Side-chain variants of a minibinder against an archaeal cytidyltransferase-like protein

A phenylalanine near the end of a helix is the only aromatic residue in the site considered here, on a cytidyltransferase-like domain-containing protein from Archaea. The same helix presents several alanines and two arginines, and an adjoining loop and strand complete the surface. All statements about binding describe the quality of computed interfaces, and neither the structures nor the outcomes have been tested by experiment.

Target sequence: MKRVCLGGTFDVLHAGHARLLDAALAAGERLVIGLASDKFAASRRPSGRELAPYGERERALRDWFASRGALDRVEIVSLAEEWGPAAEGADIDGIVVSEGTREAAARLNARRFARGLAVLEVVTVPHLLAADGLPVSASRIRAGEIDADGRQA

Starting binder sequence: SAKILNEFQYQFVLMLMFLLRELDSEGAKEEKEKRLFAYMKREAKKKGVDTSDWKLEDLAEAAKELQ

The binder has 67 residues, so every residue numbered above 100 belongs to the target. In the starting design, the binder's first helix lays Y10, L14, M15, F18 and L19 along the target helix from R102 to F113. Binder Q11 rests against V122 on the strand, while E7 forms a salt bridge with R102 and a hydrogen bond with T124. From the binder's second helix, R35, L36 and Y39 gather around F113, and K47 pairs with E121. Each variant is made from the running best, initially this design, and compared with it.

E7W is predicted to diminish binding. Tryptophan cannot reproduce the glutamate's charge pairing with target R102, and it brings a bulky ring to a polar spot beside T124. The variant has no reliable modelled placement, so the cost of lost charge cannot be separated from that of added size.

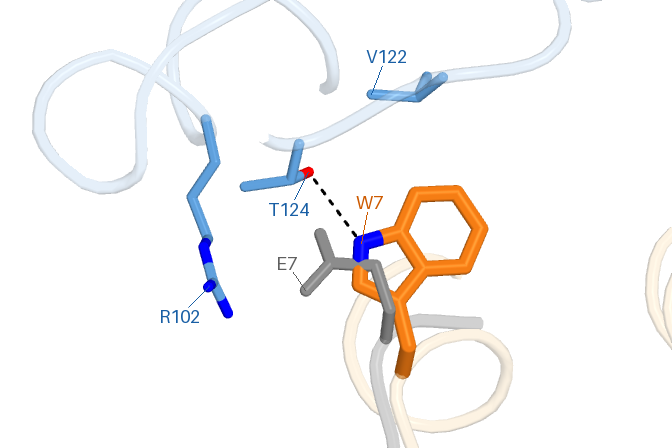
E7W beside target R102, V122 and T124, with the old side chain in gray, the new one in orange and target residues in blue. Throughout, dashed lines are the polar contacts of just the one model drawn; the description keeps to bonds found in a majority of the models.

With F18L, predicted binding diminishes. The phenylalanine, on the binder's first helix, covers target A106 and R107, whereas the position of the leucine is uncertain. A broad ring plausibly spans the small alanine and the arginine's long side chain better than a branched aliphatic group does.

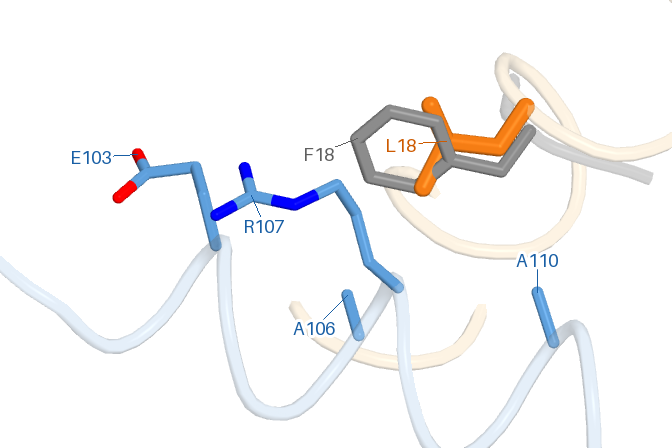
F18L with target E103, A106, R107 and A110.

The pair F18L + L36F is also expected to diminish binding. It removes the same ring and enlarges a second-helix leucine that touches target F113, and the resulting complex cannot be modelled with confidence. Since F18L alone fares similarly, there is no sign that an aromatic partner for F113 makes up the loss.

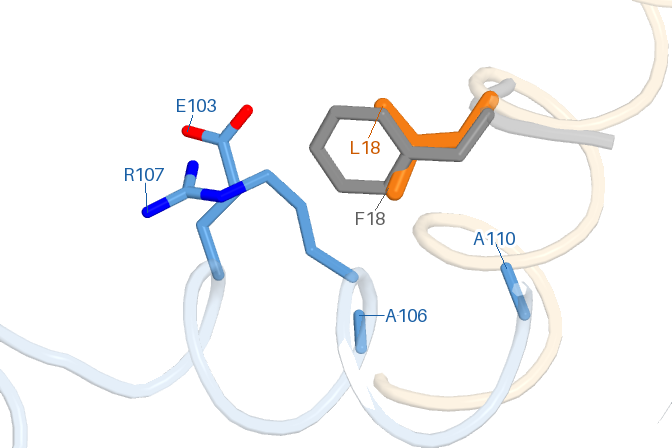
The F18L mutation of the pair, with target E103, A106, R107 and A110.

E65R leaves predicted binding essentially unchanged. The position lies on the binder's third helix, where neither glutamate nor arginine keeps in contact with the target, which probably explains why reversing the charge matters so little. The mutation is not kept.

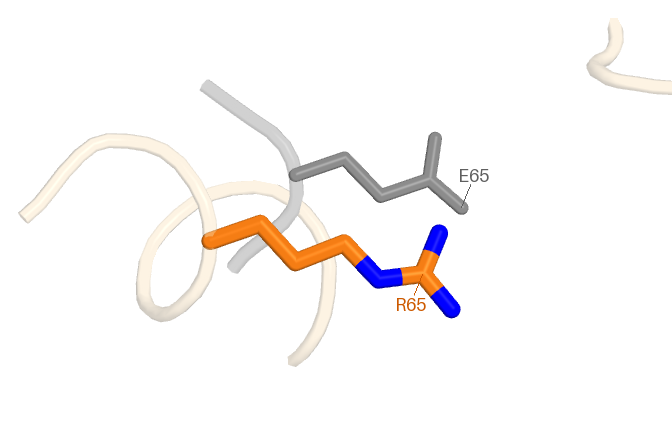
E65R, with no target residue near enough to draw.

M15F is predicted to diminish binding sharply. The flexible methionine, in the middle of the first helix, fits against target A106, N109 and A110. No dependable arrangement emerges for the phenylalanine variant, but a rigid ring may be too large for a place where the two helices approach closely.

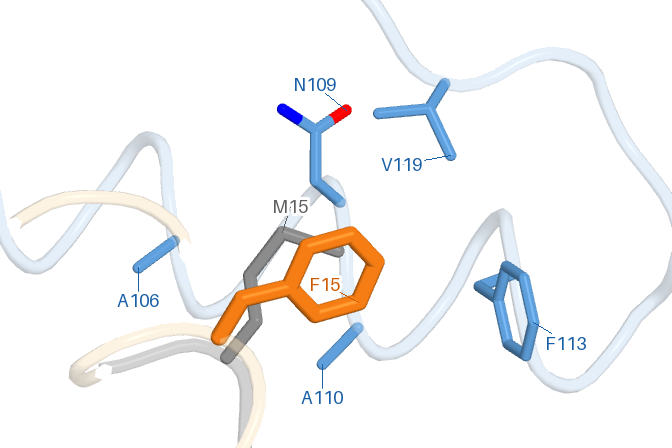
M15F among target A106, N109, A110, F113 and V119.

Computed binding is greatly diminished by L36W. The leucine lies against target F113 in the company of binder R35 and Y39, and an indole could crowd this cluster. That remains an inference, because the model does not settle on a placement for the variant.

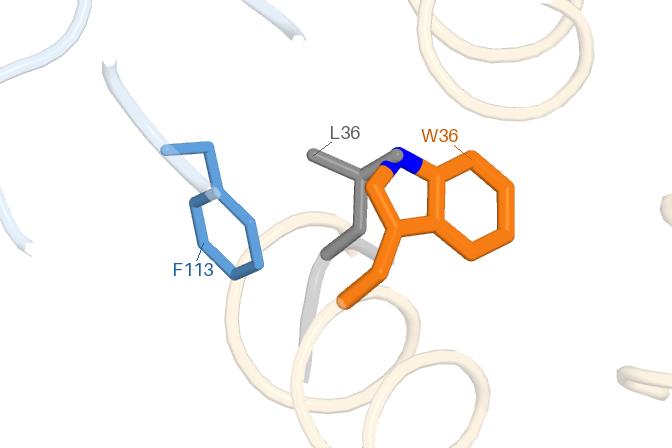
L36W next to target F113.

E7L diminishes binding in the prediction. Leucine can form neither the glutamate's salt bridge to target R102 nor its hydrogen bond to T124, and how the variant sits is unclear. Because leucine is much smaller than tryptophan, bulk alone is unlikely to explain both results, and the loss of the acidic group is the simpler reading.

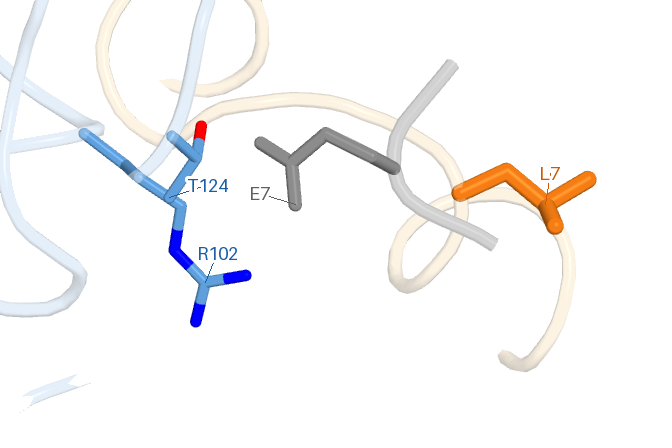
E7L overlaid on the earlier design's pose, with target R102 and T124.

M15T is predicted to boost binding. Threonine keeps the methionine's contacts with target N109 and A110 and gives up the one with A106, while binder K47 now lies against its salt-bridge partner E121. A short side chain may let the two proteins settle together more easily, which would also fit the result with phenylalanine. This variant becomes the running best.

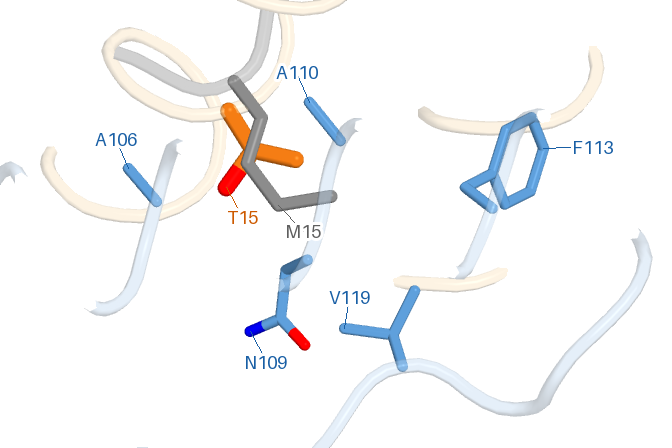
M15T among target A106, N109, A110, F113 and V119.

On this background, F18S diminishes predicted binding. The ring reaches across target E103, A106 and R107, whereas serine touches only R107. Together with the leucine variant, this suggests that the position needs a large, flat side chain to cover its stretch of target helix.

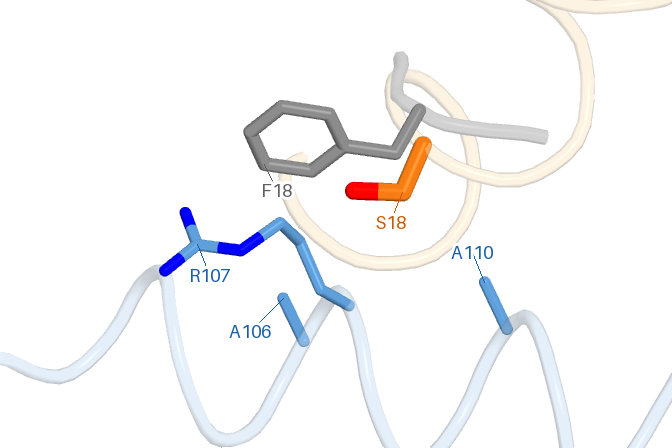
F18S with target A106, R107 and A110, the old binder superimposed on the new pose.

E7T + K47N is expected to diminish binding severely. The mutations remove the charges behind the salt bridges to target R102 and E121, and the altered binder cannot be positioned reliably. Losing charge pairing on both flanks of the site is a likely cause, although neither mutation is tested alone and their shares are unknown.

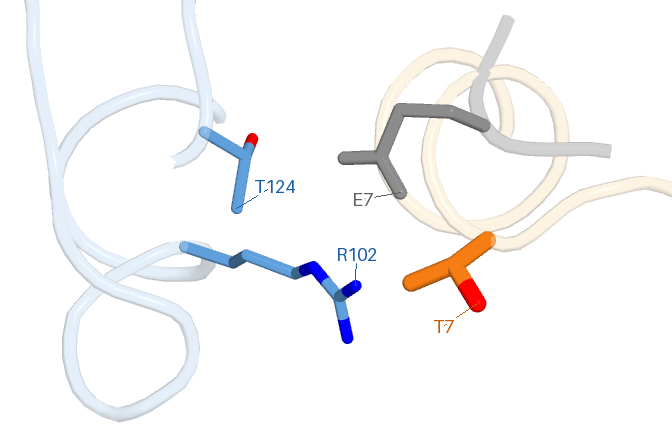
The E7T mutation of the pair, overlaid on the earlier design's pose, with target R102 and T124.

A boost in binding is predicted for V49M. Neither valine nor methionine at this binder loop position has a lasting contact with the target. Elsewhere, binder F12 comes to rest on target V119, while E7 loses its hydrogen bond to T124 and L14 its contact with A106. These shifts hint at an indirect adjustment of the fit, but they do not clearly explain the gain. V49M joins M15T in the running best.

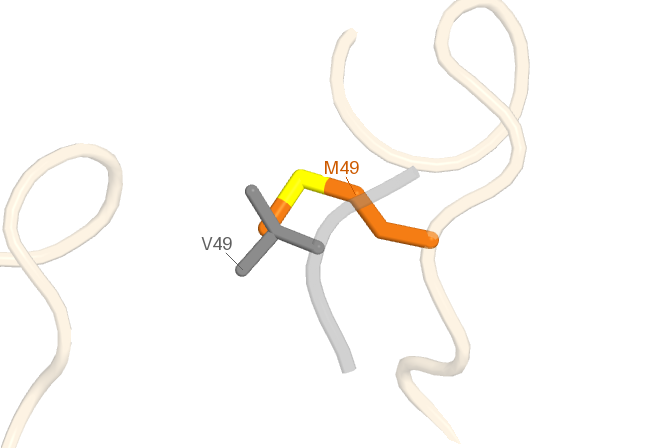
V49M, with no target residue within drawing distance.

L36K + Y39R strongly diminishes modelled binding. Both original residues lean on target F113, and the tyrosine also touches V119 and forms a hydrogen bond with its backbone. The variant yields no trustworthy geometry. Two positive charges probably suit this hydrophobic patch poorly, especially beside binder R35, but the effect cannot be assigned to either mutation.

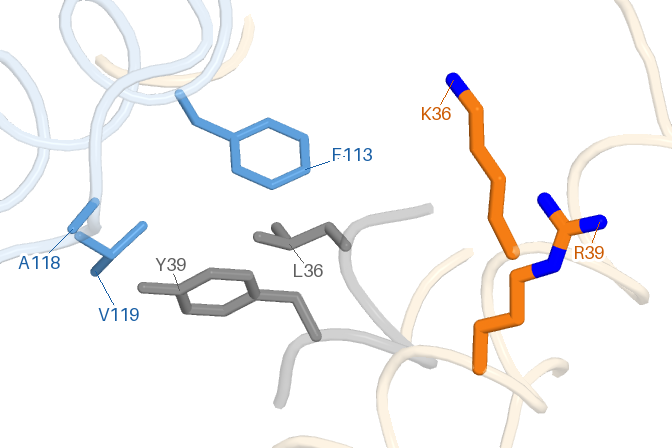
L36K + Y39R overlaid on the earlier design's pose, with target F113, A118 and V119.

Together, F12Y + K32T are predicted to boost binding. On the first helix, tyrosine meets target V119 as phenylalanine does. On the second, a lysine that only grazes F113 gives way to a threonine with no persistent target contact. The contacts offer no evident reason for the improvement, and neither mutation can be credited separately. Both are carried into the running best.

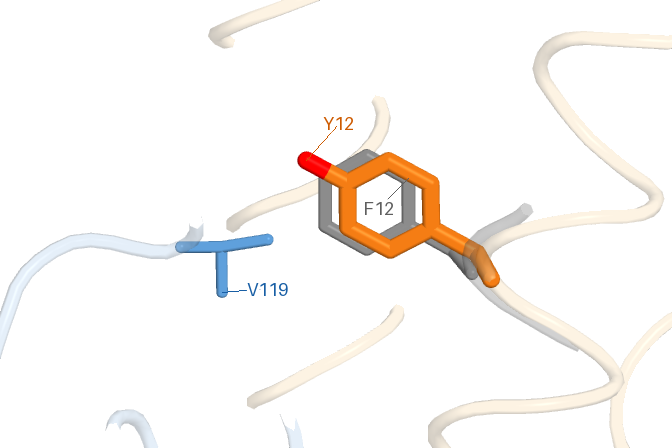
The F12Y mutation of the pair, beside target V119.

For L14Y + Y39I, the prediction is diminished binding. Tyrosine at binder position 14 adds target E103 to the leucine's contact with R102, but binder Y10 parts from R102. Isoleucine at position 39 stays against F113 while losing both the contact with V119 and the hydrogen bond to its backbone. Either change could contribute, and this variant by itself cannot distinguish them.

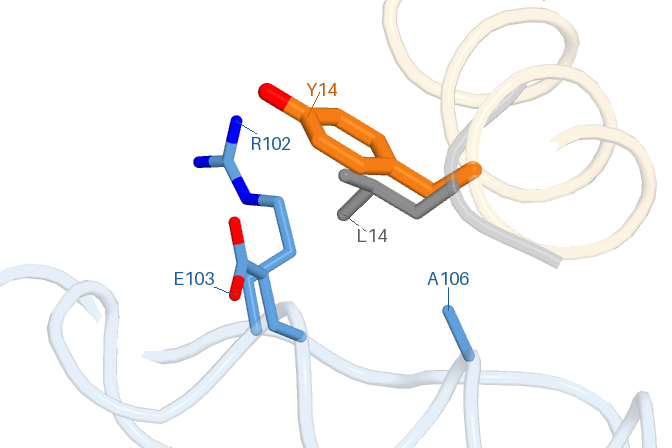
The L14Y mutation of the pair, with target R102, E103 and A106.

T15W is predicted to diminish binding by a wide margin. Tryptophan retains target N109 and reaches A106 and V119, but leaves A110. Around it, binder Y10 separates from R102, Q11 from V122 and Y12 from V119. The large ring seems to wedge its neighbours away from the target, consistent with a position where threonine outperforms methionine and both aromatic replacements do badly.

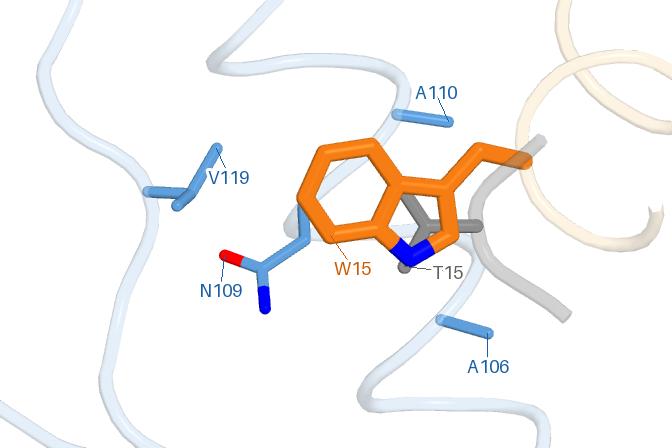
T15W among target A106, N109, A110 and V119.

Predicted binding holds about level with E7D, which is not adopted. The shorter aspartate gives up the salt bridge to target R102 and has no stable contact in its place. The direct bridge therefore appears dispensable in this design. Since the variants with an uncharged residue here all fare worse, a negative charge in the vicinity of R102 may be what counts.

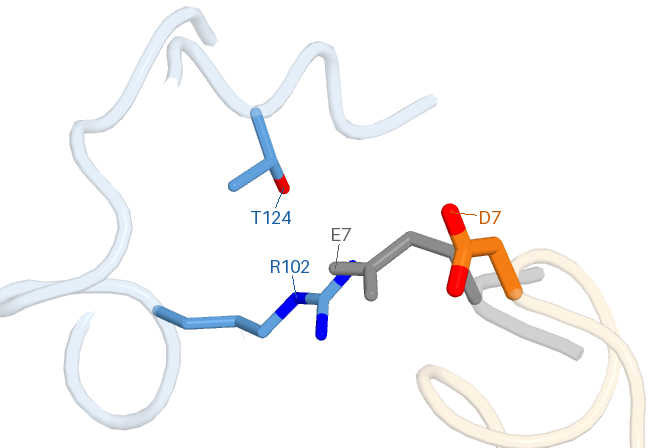
E7D with target R102 and T124.

F18Y makes no appreciable difference to computed binding. Tyrosine preserves the ring's contacts with target E103, A106 and R107 and adds hydrogen bonds to E103 and R107. Such bonds may do little more than replace bonds to water, leaving the ring as the important feature. The running best keeps F18.

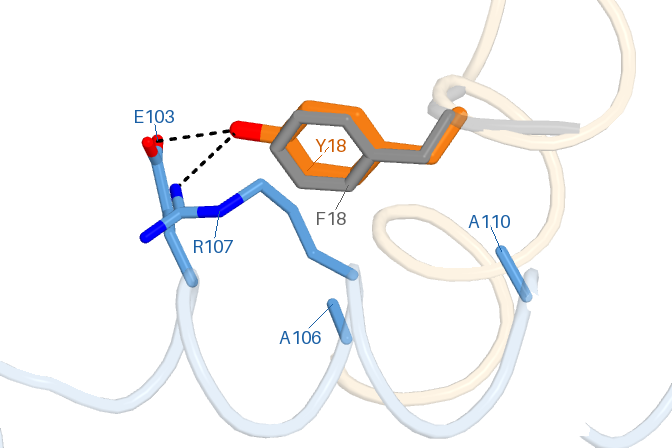
F18Y with target E103, A106, R107 and A110.

Y10W is expected to diminish binding. The first-helix tyrosine lies against target R102, but the tryptophan maintains no contact with the target. Although aromatic rings often pair well with arginine, the larger indole apparently cannot take up the same position.

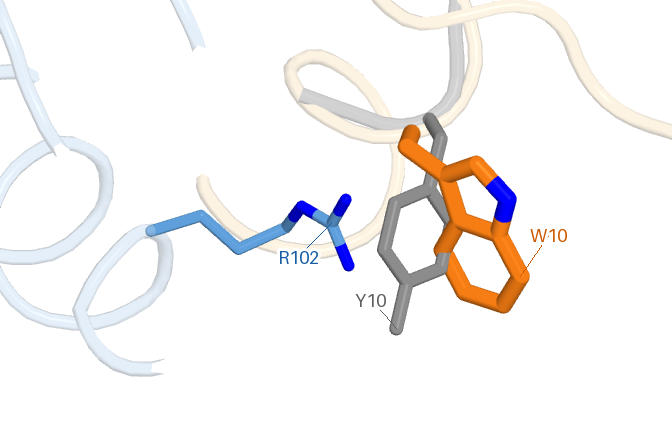
Y10W near target R102.

On its own, L14Y diminishes predicted binding. The tyrosine touches target R102, E103 and A106, where leucine touches only R102, yet binder Y10 again loses its hold on that arginine. L14Y is thus sufficient to cause the displacement seen with L14Y + Y39I, while the separate cost of Y39I stays unknown. As with Y10W, the result suggests that the contact between Y10 and R102 is worth preserving.

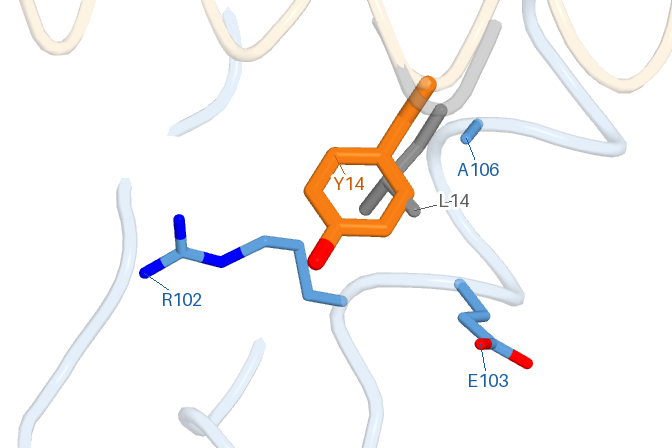
L14Y with target R102, E103 and A106.

The best design overall carries F12Y + M15T + K32T + V49M, a combination predicted to boost binding greatly over the starting design, and its interface is modelled with confidence.

Final binder sequence: SAKILNEFQYQYVLTLMFLLRELDSEGAKEETEKRLFAYMKREAKKKGMDTSDWKLEDLAEAAKELQ

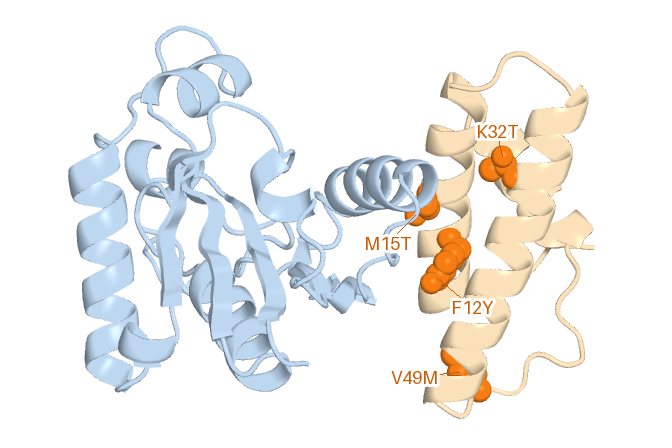
The whole final complex, with the target in pale blue, the binder in pale orange and the side chains that differ from the start as orange spheres.

For this target, the predictions favor a first helix whose side-chain sizes match the opposing surface. Binder position 15 does best with a small residue, threonine, against target N109 and A110. Position 18 calls for an aromatic ring, phenylalanine or tyrosine, across E103, A106 and R107. Around target R102, the preferred set is tyrosine at 10, leucine at 14 and either acidic residue at 7. Binder Q11, L19 and R35 also belong to the modelled interface, but their preferences are untested.

On the second helix, the predictions favor keeping leucine at 36 against target F113, tyrosine at 39 between F113 and V119, and lysine at 47 opposite E121, though the evidence for the last two comes only from paired mutations. They also favor M49, and Y12 together with T32, for reasons the contacts leave open. The changes to avoid are aromatic bulk at 15, tryptophan at 10 or 36, tyrosine at 14, loss of the ring at 18, an uncharged residue at 7, and positive charges placed together at 36 and 39. A larger side chain that touches more of the target can still lower predicted binding when its neighbours lose their own contacts.